# Fitting a minibinder to a restriction-modification specificity protein

The starting design was a 66-residue minibinder that laid its first helix along a helical stretch of the target, a type I restriction modification DNA specificity domain-containing protein from Pseudomonadaceae. Nothing here was measured: every structure and outcome is a computed prediction.

Target sequence, possibly a single domain: MPNPSFKLSDVADVRSGYTFRGALEHDPAGDIRVLQIKDLRQSSAIEPDTLTAVSWDARTSPPLLQSGDIAVIARGDNNKAALFTGQQPVVATSQFFIVSTKKQDVLPEYLCWLINLPQSQRSLERSGSAIQAISKASLMDMKIPLPPLATQQKLIALQALWDEEDELITRLQTNREQMLQGIYQHLIKD

Starting binder: MSSSSSSSSSFFTFINFKDYIENKKLLKEVLKKQVIIIAVIFDLLGLFNDDVEEEAKEVMKKIDKL

Folding the sequences together gives this model.
């Protein structure tokens, strides 16, 4: 039997991130961290200690990310998804859609991995003139194949192995660059 | 290494040789990850069997000897 397929909206709730009024300025005493698109340019992980800190001054409680929430970049042509696994208080800006799983047989790690696949990314519809944004409806309509949890876990483990391999290859390339720099310094000393 | 080696012997080898040892360790780790990755892919596709397992073990032995 083929795996059942769902829409994203069948397995998760999708909400917009928070609209901050005015520019965000870092407050070293701030108790809330703010996730912006810039924080994912050089990292695929949400790292709360690197985020802009603010003091929460709205009357309502901050709409914190929960562990297992997925932040999907809504603007631009790279709509990467990042999984939040921390406990530090983080609020994502309206530059993101926030995807929260609502079925017990869907791992958040699997869903985040699936959203990031090129095939899934190509299904997103974009609109806008100067800076395009993905349609919330097209994200909600994304097709979600749902294999057994054991298969989801194997796919997540496979991706983790590829990430570790990539890190090792990067270190090999860095070591080569350092050796070339050393050779060059030897050649230019008088 | 000779016990009578001067510090100049260590000087000649420690920069370049140390970098070589680190690269060799990293290369072994990459190769081991690739064996595991291939085995997981075969399992996901329903192709993992005794022949695949035996070949993976043989490749792991060769990697350890590098």
């Amino acid at each position: 039997m083929p795996n059942p397929s769902f829409k994203l909206s069948d397995v998760a709730d999708v909400r917009s991130g928070y609209t901050f009024r005015g520019a965000l300025e870092h407050d070293p005493a701030g108790d809330i961290r703010v996730l912006q698109i810039k924080d994912l340019r050089q990292s695929s992980a949400i790292e709360p200690d690197t985020l802009t800190a603010v003091s929460w001054d709205a009357r309502t409680s901050p709409p914190l990310l929960q562990s297992g929430d997925i932040a999907v970049i809504a603007r631009g042509d790279n709509n990467k998804a990042a999984l939040f696994t921390g406990q530090q208080p983080v609020v994502a800006t309206s530059q993101f859609f926030i995807v929260s799983t609502k079925k017990q047989d869907v791992l958040p790690e699997y869903l985040c991995w699936l959203i990031n696949l090129p095939q899934s990314q190509r299904s997103l519809e974009r609109s806008g003139s100067a800076i395009q944004a993905i349609s919330k409806a097209s994200l909600m309509d994304m097709k979600i194949p749902l294999p057994p949890l054991a298969t989801q876990q194997k796919l997540i483990a496979l991706q983790a192995l590829w990430d570790e391999e990539d890190e090792l290859i990067t270190r090999l390339q860095t070591n080569r660059e350092q050796m070339l720099q050393g050779i060059y310094q030897h050649l230019i000393k008088d | 290494m000779s016990s009578s080696s001067s510090s100049s012997s260590s000087f000649f080898t420690f920069i370049n040789f140390k970098d070589y040892i680190e690269n060799k360790k990293l290369l072994k780790e990459v190769l081991k990850k690739q064996v595991i990755i291939i085995a997981v892919i075969f399992d996901l596709l329903g192709l993992f069997n005794d022949d695949v397992e035996e070949e993976a073990k043989e490749v792991m032995k060769k990697i350890d000897k590098l």

The binder's L26, V30, I36, I37, V40, I41 and L44 faced a largely hydrophobic strip running from the target's L155 to L172. Its E22, K33 and D43 formed salt bridges with the target's R171, E164 and K154, respectively.

Each trial altered the best design so far, called the reference. Residues numbered above 150 belong to the target, and the rest to the binder.

## Trial 1: E22Q and D43N

E22 had paired with R171, and D43 with K154. With both replacements, the design was a weaker predicted binder than the reference. It had no reliable pose, though neutralizing both acids would plausibly have removed useful charge pairing.

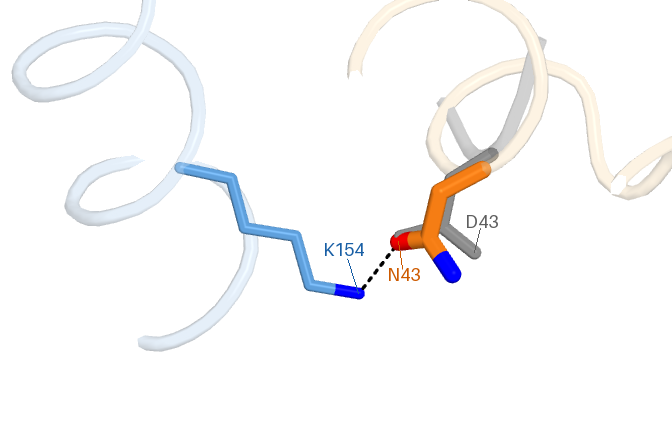
D43N near K154, with the old side chain gray, the new one orange and the target in blue. Only one of the repeated predictions is pictured each time, with dashes for its possible hydrogen bonds; the discussion ignores those that don't recur across predictions.

## Trial 2: E29L and D43K

E29 had rested against L168, while D43 held its salt bridge. Predicted affinity declined, and the binder could not be placed with confidence. Lysine may have been repelled by K154, but the leucine's share is unknown.

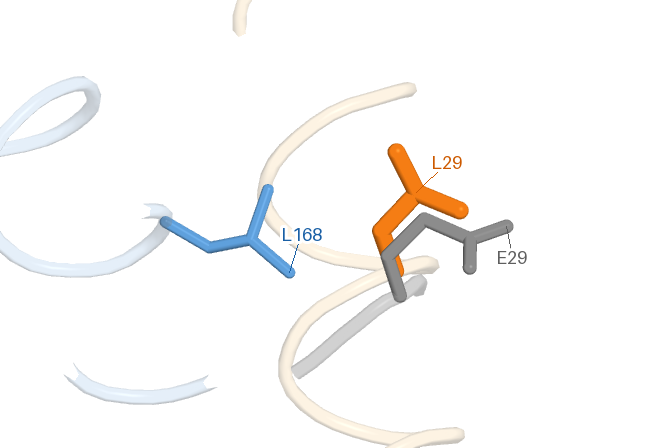
E29L beside the target's L168.

## Trial 3: V30I and I36L

V30 had touched L168 and I169, and I36 had touched L161. This variant was predicted to bind far better and became the reference. I30 kept valine's partners and also reached L172, while L36 stayed on L161. Isoleucine's extra carbon may have filled a hydrophobic gap, although neither replacement was tested alone.

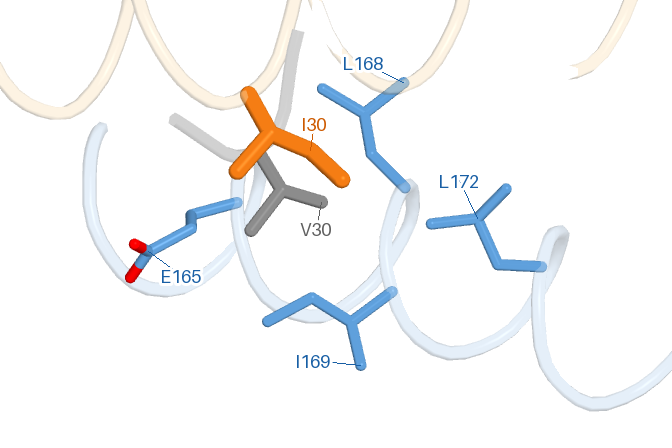
V30I with E165, L168, I169 and L172.

## Trial 4: Y20Q and N23D

Y20 had no lasting target contact, while N23 lay against L172 and hydrogen-bonded to N175. Carrying both replacements, the binder was expected to bind worse than the reference. Q20 reached M179 and D23 preserved asparagine's interactions, so the contacts do not explain the decline.

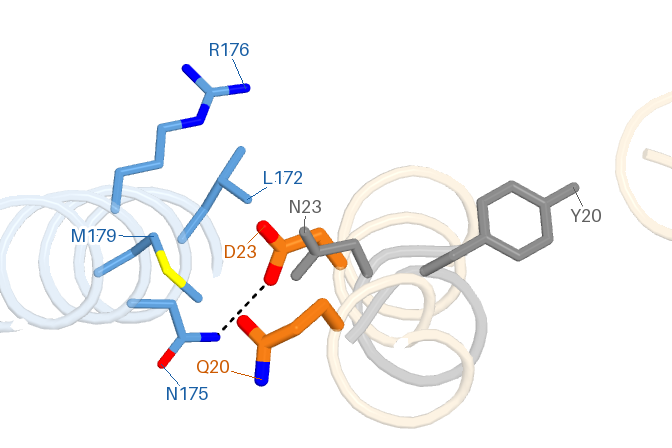
Y20Q and N23D with L172, N175, R176 and M179.

## Trial 5: S7L and I37V

S7 had no consistent partner, whereas I37 nestled among L158, L161, W162 and E165. The variant was a far weaker binder in the model, with no dependable pose. Shortening a central hydrophobic side chain could have been costly, but S7L may also have contributed.

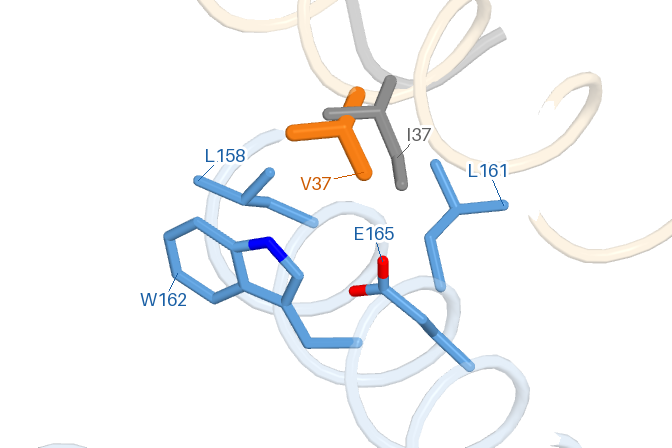
I37V among L158, L161, W162 and E165.

## Trial 6: F14L and I37A

In the reference, F14 touched M179, G182 and I183, and I37 occupied its central site. Computed affinity fell. L14 lost steady contact and A37 retained only L161, although I30 and Q34 now leaned on E165, and V40 on K154. Both smaller side chains probably left hydrophobic surface uncovered.

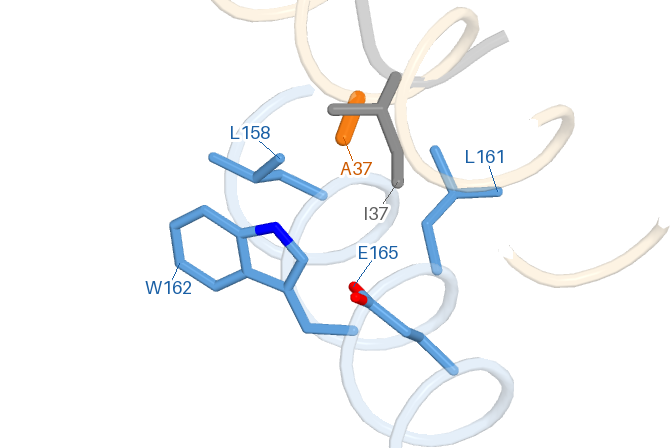
I37A with L158, L161, W162 and E165.

## Trial 7: K33V

K33 had lain against E164 and formed a salt bridge with it. The K33V variant was predicted to bind better and took over as the reference. Valine packed against L161, E164 and E165, and F14 gained contact with H186. A compact side chain covering the leucine and the glutamates' carbon stems was apparently worth more than the charge pair.

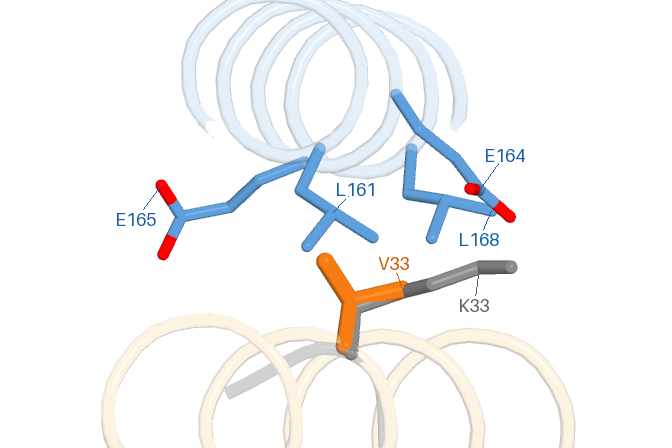
K33V with L161, E164, E165 and L168.

## Trial 8: D43S

D43 had both packed against K154 and paired with its charge. Carrying serine there, the binder was modelled as binding worse. S43 still touched K154, with a hydrogen bond replacing the salt bridge. Elsewhere, D19 gained a backbone hydrogen bond with N175, V40 met K154, and F14 left G182. The lost charge may have mattered in this setting.

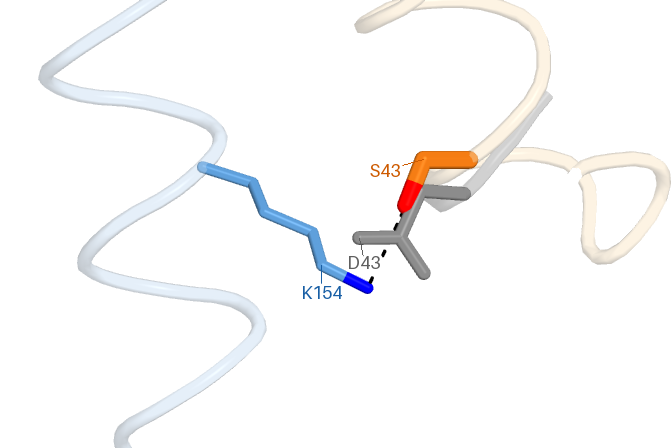
D43S next to K154.

## Trial 9: I30M and L44Q

I30 had covered L168, I169 and L172, and L44 had rested on K154 and L155. Together, the replacements made a far weaker predicted binder, with no trustworthy pose. Methionine is more flexible than isoleucine and glutamine more polar than leucine, so either could have disturbed the hydrophobic packing.

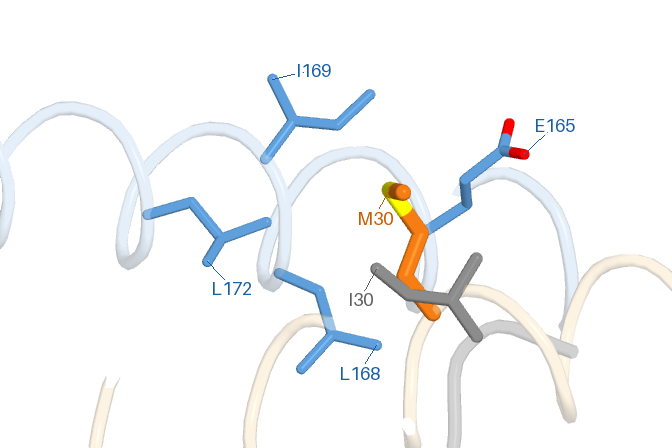
I30M with E165, L168, I169 and L172.

## Trial 10: N16M and D19K

N16 had no stable target contact, and D19 touched M179. Predicted affinity improved, making this the new reference. M16 settled against M179 and G182, while K19 lay along Q178 and M179 and hydrogen-bonded to Q178.

Nearby, F12 picked up I183 and H186, as F14 lost G182 and H186, and I15 lost I183. The longer side chains seem to have suited this partly hydrophobic, partly polar patch, though their contributions cannot be separated.

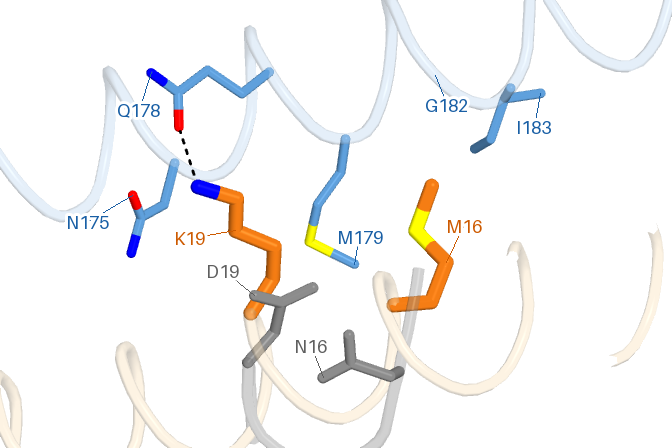
N16M and D19K with N175, Q178, M179, G182 and I183.

## Trial 11: I30T and D43E

I30 had spanned L168, I169 and L172, and D43 had paired with K154. This variant was expected to bind worse. T30 kept only L168, and E43 touched K154 without a salt bridge. N23 also left L172, while M16 gained I183. Threonine was probably too small and polar for its site, and glutamate's extra length may have spoiled the pairing.

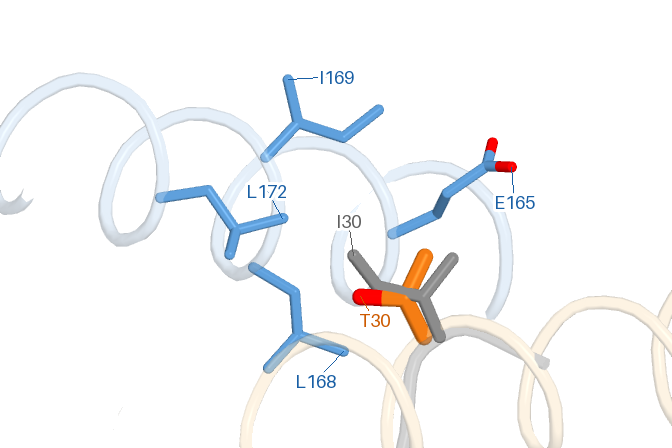
I30T with E165, L168, I169 and L172.

## Trial 12: L36K and F48L

L36 had touched L161, while F48 sat in a loop without a regular target partner. Carrying both replacements, the binder was predicted to bind much like the reference, which stayed in place. K36 still met L161, presumably through its carbon chain, and L48 made no steady contact either.

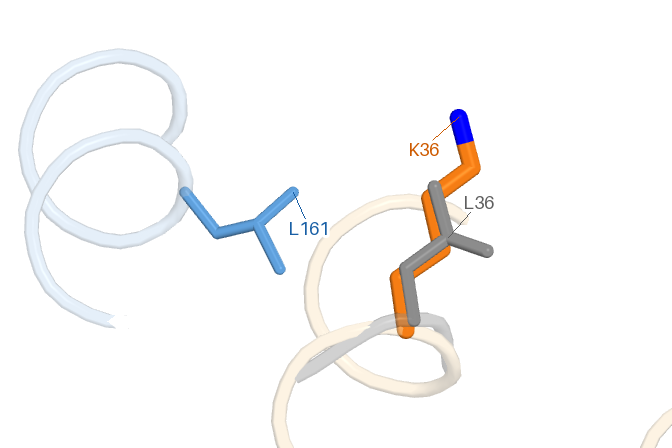
L36K beside L161.

## Trial 13: E29Q and L36K

E29 had leaned on L168, and L36 on L161. The variant was about as effective a binder in the model, and was not kept. Both contacts survived, suggesting that these positions needed some carbon against the target but were flexible about charge.

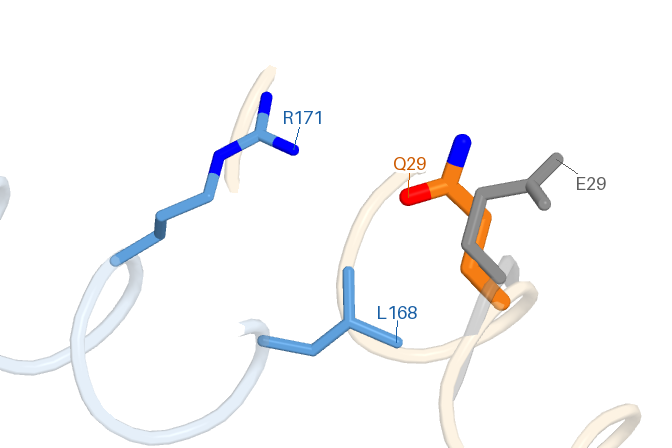
E29Q near L168 and R171.

## Trial 14: L26Y

L26 had packed against R171 and L172. Computed affinity showed no real departure from the reference, which was retained. Tyrosine kept the same partners. E22 gained a hydrogen bond to N175, while I30 lost L172 and I37 lost E165. The ring apparently fitted without offering a net benefit.

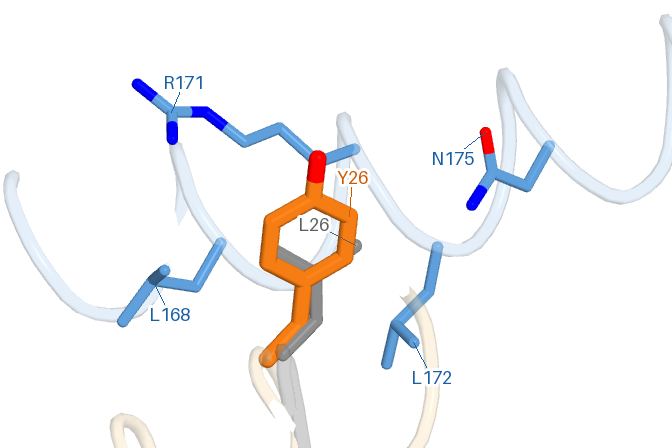
L26Y with L168, R171, L172 and N175.

## Trial 15: E29Q and D43S

E29 had touched L168, and D43 had formed its salt bridge with K154. This variant was predicted to bind about equally, leaving the reference unchanged. Q29 stayed on L168, S43 hydrogen-bonded to K154, and I37 lost E165.

D43S alone had fared worse in trial 8. The intervening replacements at 16 and 19, or E29Q itself, may have made the salt bridge more dispensable.

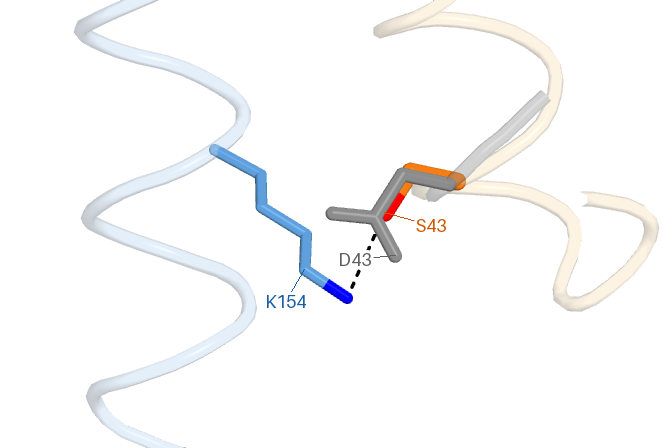
D43S alongside K154.

## Trial 16: N23D

N23 had touched L172 and hydrogen-bonded to N175. Carrying aspartate, the binder was expected to bind like the reference, so the replacement was not adopted. D23 kept L172 and traded the hydrogen bond for a salt bridge with R176, perhaps an even exchange. E22 met N175, while M16 lost G182 and K19 no longer packed against Q178. This casts suspicion on Y20Q in trial 4, although the reference had changed since then.

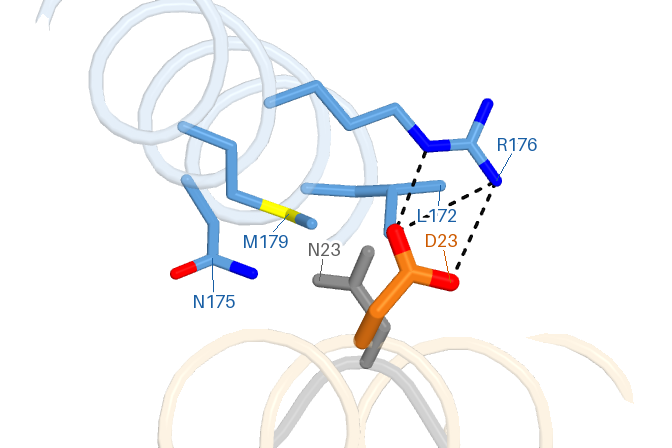
N23D with L172, N175, R176 and M179.

## What this target wants

The best design came from trial 10 and carried N16M, D19K, V30I, K33V and I36L. It had a confidently modelled interface and was predicted to bind far better than the start.

Final binder: MSSSSSSSSSFFTFIMFKKYIENKKLLKEILKVQVLIIAVIFDLLGLFNDDVEEEAKEVMKKIDKL

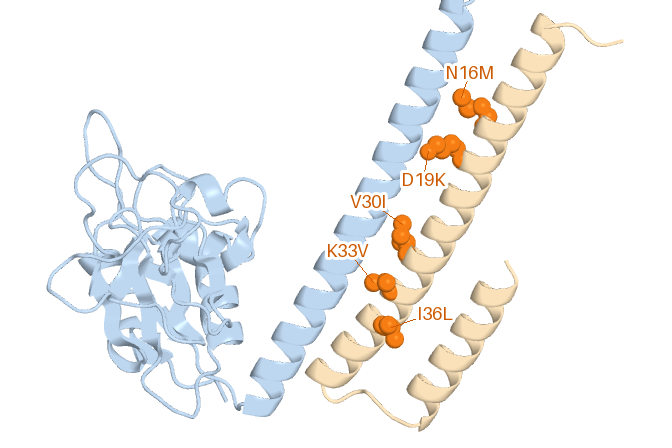
The final complex, with the target pale blue, the binder pale orange and the replaced side chains as orange spheres.

The predictions favor a helix with a continuous hydrophobic face. At its center, they favor isoleucine at 30 against L168, I169 and L172, valine at 33 beside L161, and isoleucine at 37 against L161 and W162. V40, I41 and L44 extended that face over L158 and L155, though none was varied alone.

At one end, the favored pairing was methionine at 16 with lysine at 19, covering M179 and hydrogen-bonding to Q178, with F12 against I183 and H186. At the other, aspartate at 43 was the safest partner for K154, although serine was tolerated in one setting. Positions 23, 26, 29 and 36 accepted the alternatives D, Y, Q and K, respectively, with little predicted change.

The predictions argue against shrinking I37, putting threonine or methionine at 30, making L44 polar, or facing K154 with another lysine. Each of those warnings comes from paired replacements, so the individual blame remains an inference.